Engineer: This site mixes aromatic and aliphatic side chains with scattered charges, across helices and loops, so a binder has to cover greasy surface without stranding polar groups. The target is a Dothideomycetes protein annotated as Tat pathway signal sequence.

Target: MADFQGAPSNVTREAWTALLQPFYFNASSSELSTADVPSQTAVRVKNGGYLASLGVYHELHCLNQMRNFLYLRTSSALSASQIDYYHTHLDHCIEVLRLSSMCNADLSLYTFTWPKEENFTFLDAHSKTPRKCVDWTQVEEWSDRRKVELAPTVIMPEE

Starting minibinder: MSEAKRREYLVALLMMLLEHKYADSERAMELRGKLAEVAGKNDEEFEKVMEEVLEFLFDQGEEAEKIAESLFKETGFSGLFRRFRRRFRRRR

A model of the two together, with the target as the first chain:
Amino acid sequence: MADFQGAPSNVTREAWTALLQPFYFNASSSELSTADVPSQTAVRVKNGGYLASLGVYHELHCLNQMRNFLYLRTSSALSASQIDYYHTHLDHCIEVLRLSSMCNADLSLYTFTWPKEENFTFLDAHSKTPRKCVDWTQVEEWSDRRKVELAPTVIMPEE
Amino acid sequence: MSEAKRREYLVALLMMLLEHKYADSERAMELRGKLAEVAGKNDEEFEKVMEEVLEFLFDQGEEAEKIAESLFKETGFSGLFRRFRRRFRRRR
Repeated sequence: MADFQGAPSNVTREAWTALLQPFYFNASSSELSTADVPSQTAVRVKNGGYLASLGVYHELHCLNQMRNFLYLRTSSALSASQIDYYHTHLDHCIEVLRLSSMCNADLSLYTFTWPKEENFTFLDAHSKTPRKCVDWTQVEEWSDRRKVELAPTVIMPEE
Repeated sequence: MSEAKRREYLVALLMMLLEHKYADSERAMELRGKLAEVAGKNDEEFEKVMEEVLEFLFDQGEEAEKIAESLFKETGFSGLFRRFRRRFRRRR
């Protein structure tokens, strides 16, 4: 089982890289129009389509960005301007995730129990309600069949 | 297309590359911060940031170097890429 938790390591890097590798895909013109995006300003790719990402991959990307900032901020010795850049970027990531959570509200219950240990500061939280989930393998296979590499696939805009 | 516009496109593409493929790198995290500010800088500061980004990518290996070469070529900065690749190889 891949390990997605904890400080960045070779194990977490492999897991997150594999999860996110089909992030970009080649969207058709009909798919782009369904998203109500003007084709004149859209980023083109060499195989006649448009650069796109599914919302769920954008959300996973946001989680990975916040996770890495959580673990690397103190060891990276970021300058004030770099911190400001990350604050701005991550505020947008947080908003994306807030809206997604409210849109796709998970109504399964979390329950709480008293810890058995002494000197606790938190209750133990549990989720025992099963949830209906998509078949992630099918989402991943769909994206993988259509994925594009950022370079050299992207076409610079014409004047 | 103006050089100023080509710089904006190159910066955006490099930002996307570092953000997506090197998300867990402390150095890439610093470089993204520098890329975020470089658009308003003079030629010397722009080239310094490009050299730092390229040195990072060259250190990642052959695949990263090929991606970097493609990005610089597509945005019209092949000359800059070749200059910094030569400088990097002399030091390594």

Analyst: Every structure and every shift in binding here comes from computation, not measurement. Each candidate makes its changes to the incumbent, the best binder so far.

Engineer: Judge the L71F variant: does binding drop?

Analyst: No, it is predicted to hold steady. Leu71, in the binder's fourth helix, rests against target Ala151. Phenylalanine also reaches target Leu150, but the extra contact brings no evident benefit. The starting design remains the incumbent.

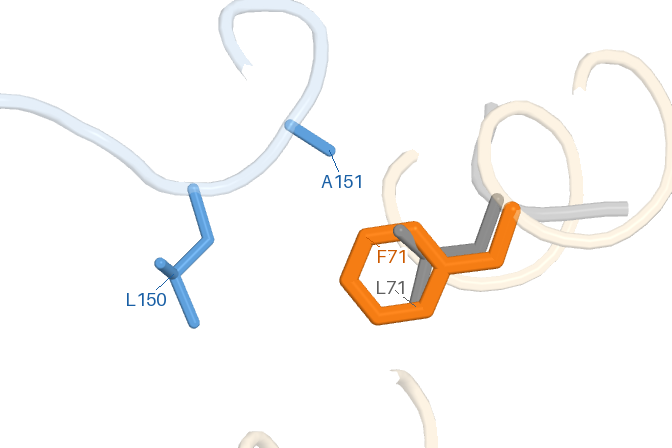
L71F beside target Leu150 and Ala151, with the old side chain gray, the new one orange and target residues blue. These views use one predicted model apiece and draw its polar contacts as dashes; only those that persist from model to model count as bonds in the text.

Engineer: Is complex formation favoured or disfavoured by M1K with M29K?

Analyst: Strongly disfavoured in the prediction, and the binder cannot be placed reliably. Its terminal Met1 had touched target Met156, while Met29, in the second helix, nestled among target Phe69, Leu72, Leu78 and Tyr86. A charge in that greasy cluster is a plausible cause, though the changes are not separated. Neither is kept.

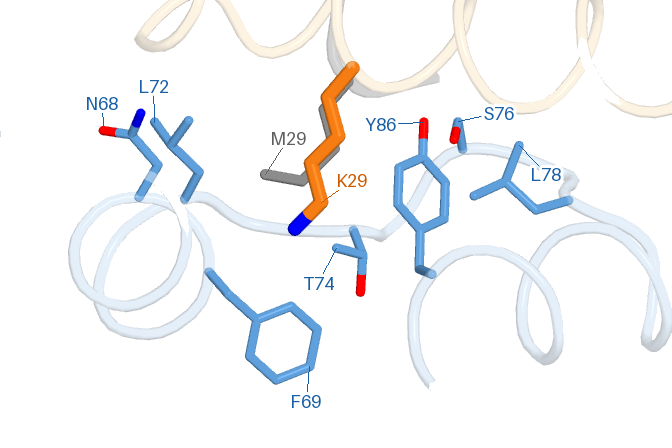
M29K among target Phe69, Leu72, Leu78 and Tyr86.

Engineer: Suppose M1A and D24N were introduced. What would happen to binding?

Analyst: It is expected to weaken, so the incumbent stays. Binder Ala1 shifts from target Met156 to Glu159. In the binder's loop, Asp24 loses its salt bridge to target Arg13, and asparagine hydrogen-bonds to target Thr17, Asn64 and Asn68 instead. Those neutral bonds may not replace the charge pair, though Ala1 could share the blame.

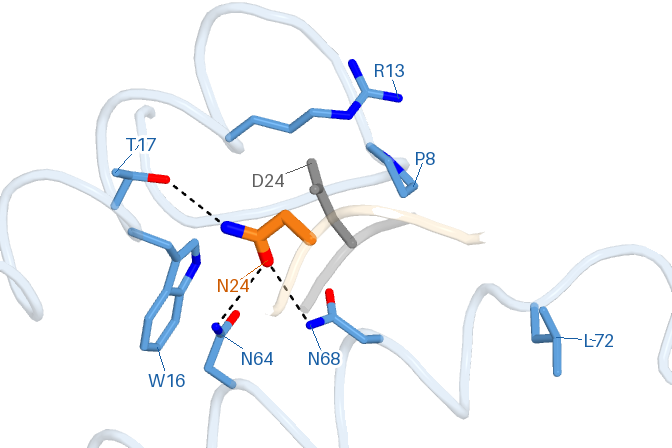
D24N with target Arg13, Thr17, Asn64 and Asn68.

Engineer: Judge R32E: does binding drop?

Analyst: Yes, the predicted drop is large, and Arg32 stays. From the binder's second helix, it hydrogen-bonds to target Gln65 and lies against Tyr86. Glutamate only grazes target Tyr85 and Tyr86, probably lacking the reach and the hydrogen-bond donors to do that job.

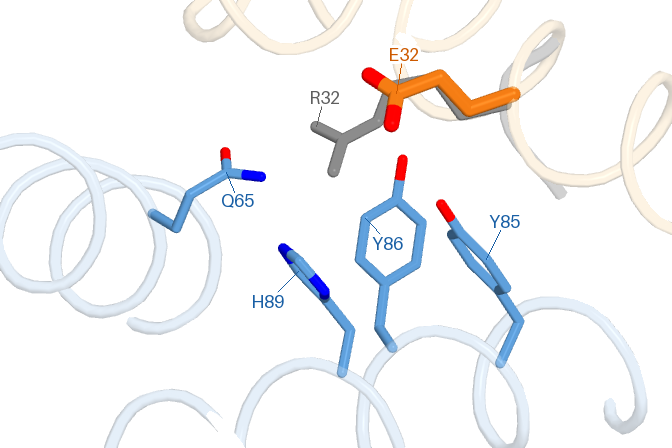
R32E near target Gln65, Tyr85 and Tyr86.

Engineer: Do M15I and E74S together favour complex formation?

Analyst: They are predicted to disfavour it heavily, leaving no dependable binding arrangement. Met15, in the binder's first helix, had leaned on target Tyr85, and Glu74, in its fourth, had paired with target Lys46. Either branching at the first or shortening the second could be responsible. Both are dropped.

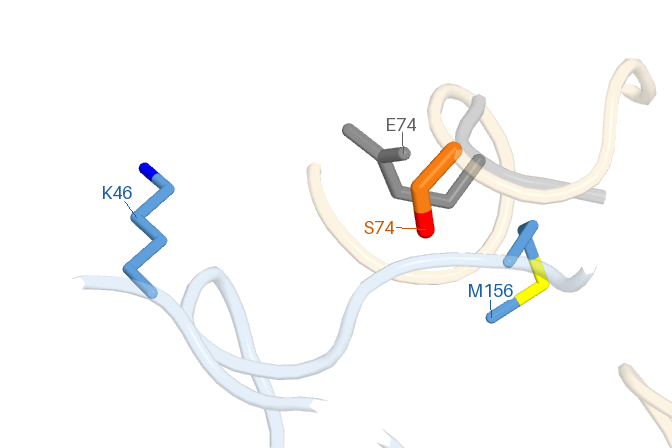
E74S with target Lys46 and Met156.

Engineer: What would happen with L17E and I67A?

Analyst: Binding would likely improve, and this candidate becomes the incumbent. Both positions, in the binder's first and fourth helices, merely skim target Leu150 or Ala151, before and after. Meanwhile binder Glu74 leaves target Lys46 to lie along Ile155 and Met156, hydrogen-bonding to the latter's backbone. The benefit may be an indirect resettling, and neither change can be credited alone.

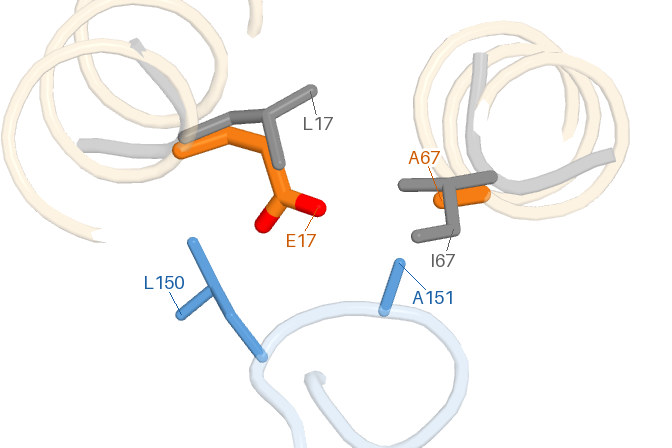
L17E and I67A near target Leu150 and Ala151.

Engineer: Judge M15F: does binding drop?

Analyst: Yes, it is modelled to drop, so Met15 stays. Phenylalanine still meets target Tyr85. Binder Glu19 gains a hydrogen bond to target His89, while binder Glu30 loses one to the backbone of target Ala77. Perhaps flexible methionine fits better than a rigid ring, but the local contacts do not settle it.

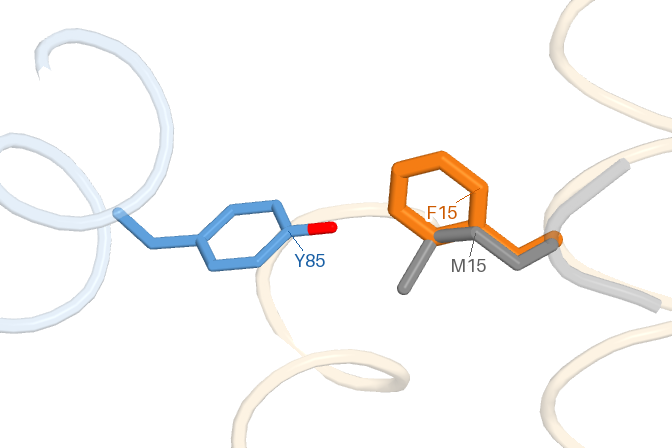
M15F against target Tyr85.

Engineer: Is the complex favoured or disfavoured by K21Q with E74Y?

Analyst: Sharply disfavoured, by prediction, and neither is kept. Lys21, in the binder's first helix, forms a salt bridge with target Glu149, whereas glutamine finds no lasting partner. Binder Tyr74 gives up the backbone bond to target Met156 and only brushes that residue and Pro152. Either lost polar anchor could matter.

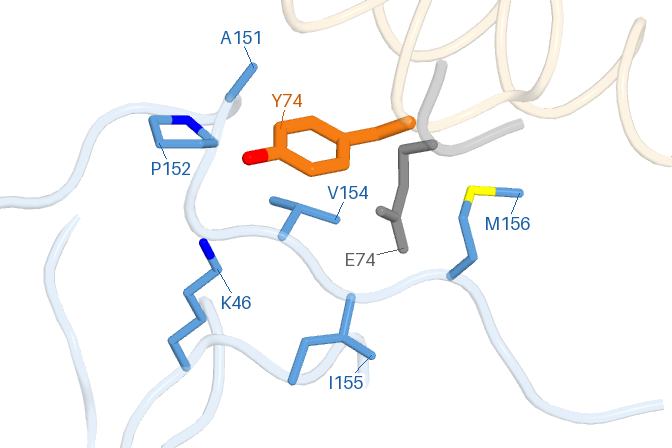
E74Y near target Pro152, Ile155 and Met156.

Engineer: Suppose M1F were introduced. How would binding respond?

Analyst: Probably little change at all, so the incumbent stands. Binder Met1 touches target Met156 and Pro157. Phenylalanine extends that to Glu158 and Glu159, with a backbone hydrogen bond to the latter. Contacts between chain ends may be too mobile to add much.

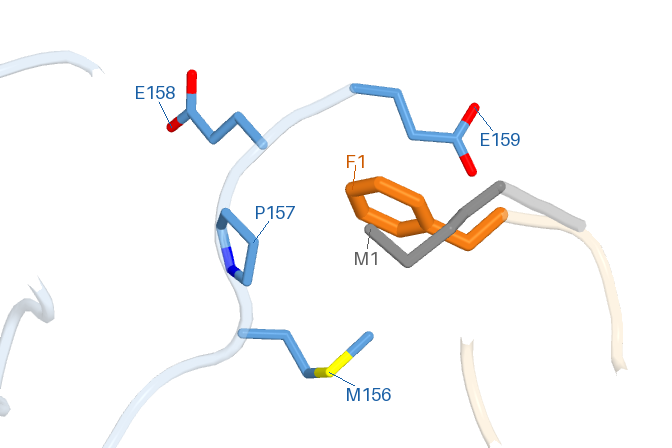
M1F along target Met156, Pro157, Glu158 and Glu159.

Engineer: Judge K21R with R32L: does binding drop?

Analyst: Yes, steeply in the prediction, and both are discarded. Binder Arg21 preserves the salt bridge to target Glu149. Binder Leu32 still contacts target Tyr86 but cannot hydrogen-bond to Gln65. Together with R32E, this suggests that Arg32's polar tip matters, although this pair does not isolate it.

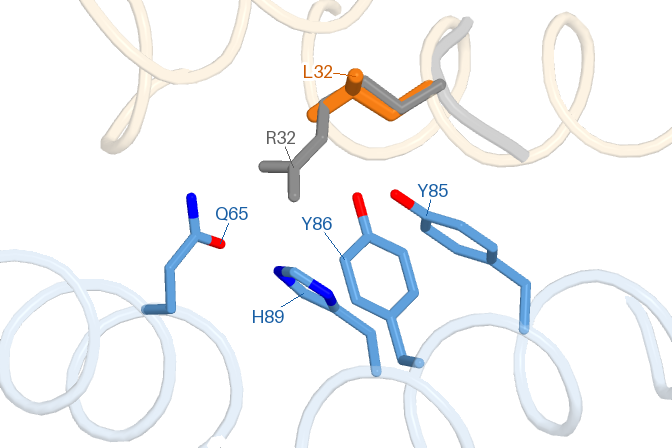
R32L near target Gln65 and Tyr86.

Engineer: Is complex formation favoured by D24E with E30D?

Analyst: It is computed to be disfavoured, so the incumbent continues. Binder Glu24 still touches target Pro8 and Arg13, but its salt bridge moves to Arg67, with hydrogen bonds to Thr12 and the Arg13 backbone. In the binder's second helix, the shorter Asp30 loses the bond to target Ala77. Both charges survive, so length seems to matter at one position or both.

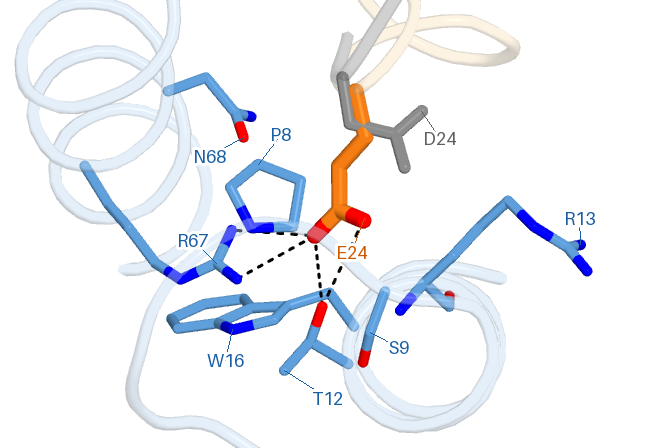
D24E with target Pro8, Thr12, Arg13 and Arg67.

Engineer: What would L13R and E19Y do?

Analyst: Binding is expected to weaken greatly, with no trustworthy placement of the binder, so neither is carried forward. In its first helix, Leu13 had contacted target Leu150 and Val154, and Glu19 had sat against target His61 with a backbone bond to Gln65. Charge on a hydrophobic patch or a bulky ring beside the histidine might each disrupt the fit.

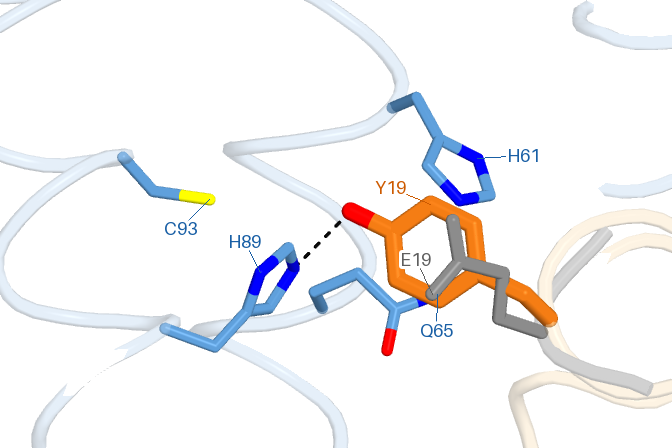
E19Y near target His61, Gln65 and His89.

Engineer: Judge Y9A: does binding drop?

Analyst: No, the prediction holds about level, and the incumbent keeps Tyr9. This first-helix ring covers target Met156 and Pro157, while alanine reaches only Met156. The ring looks dispensable, though new hydrogen bonds from binder Glu37 to target Ser79 and Gln82 may offset its loss.

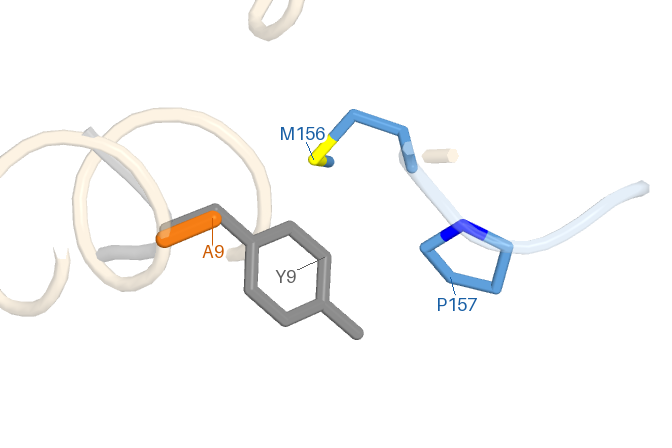
Y9A beside target Met156 and Pro157.

Engineer: Is the complex favoured or disfavoured by D24H with G33L?

Analyst: Strongly disfavoured in the model, and both are dropped. Binder His24 touches target Arg13 without the salt bridge. Replacing second-helix Gly33 with leucine turns glancing contact with target Gln82 and Tyr85 into firm contact, but binder Leu13, Met15 and Glu19 all lose interactions. The added bulk may wedge the partners apart, or the missing charge may be to blame.

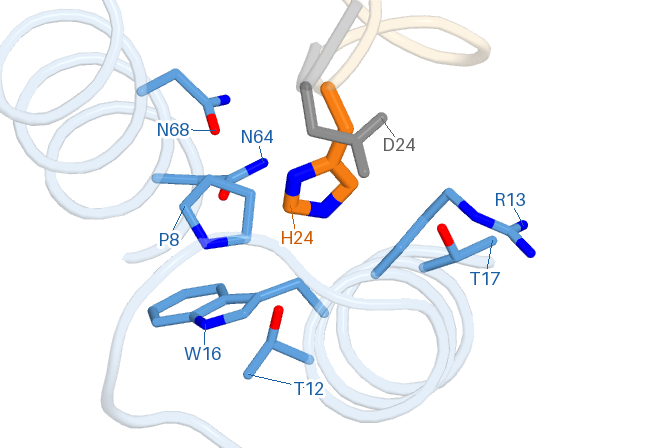
D24H near target Pro8 and Arg13.

Engineer: Suppose E26R were introduced. What would happen?

Analyst: Binding would likely improve, making this the incumbent. Glu26, in the binder's second helix, touches and hydrogen-bonds to target Ser75. Arginine bonds to that serine's backbone and also contacts Ser76. Binder Glu30 gains contact with target Ser76, and Glu37 with target Gln82. A long hydrogen-bond donor plausibly suits the exposed backbone where this target helix ends.

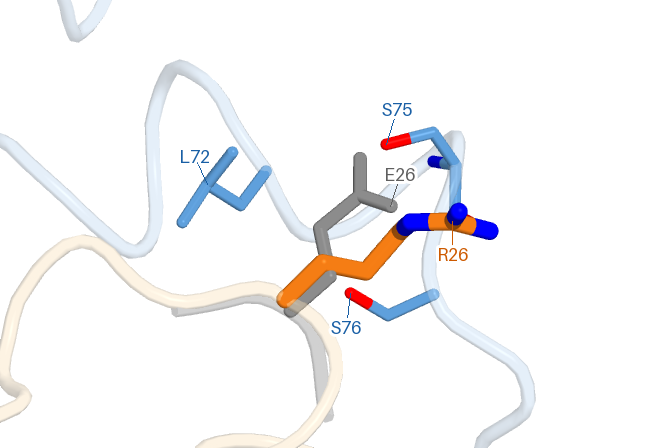
E26R with target Leu72, Ser75 and Ser76.

Engineer: Which design comes out best overall?

Analyst: The one carrying L17E, I67A and E26R. It is predicted to bind far better than the start, with a confidently modelled interface.

Final binder: MSEAKRREYLVALLMMELEHKYADSRRAMELRGKLAEVAGKNDEEFEKVMEEVLEFLFDQGEEAEKAAESLFKETGFSGLFRRFRRRFRRRR

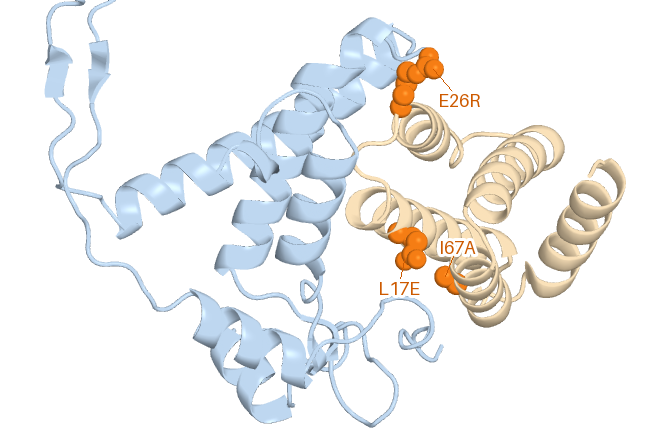
The final complex, with the target pale blue, the binder pale orange and side chains that differ from the start as orange spheres.

Engineer: What does this target want from a binder?

Analyst: The predictions favor long side chains with donor tips at binder positions 26 and 32, facing target Ser75 and Gln65, and flexible Met15 against target Tyr85. Single changes support those choices.

Paired changes suggest, less firmly, keeping binder Met29 and Leu13 on hydrophobic patches, Asp24 opposite target Arg13, a positive residue at 21 opposite target Glu149, and Glu19 beside target His61. Binder Glu30 and Glu74 appear useful for reaching the target's backbone. Glu17 with Ala67 is favored at the binder's margin, while extra aromatic bulk at 1 or 71 earns nothing and Tyr9 can shrink.

The predictions argue against an acid at 32 or phenylalanine at 15 and, more tentatively, against charges on the greasy patches, replacing Asp24 or adding bulk at Gly33.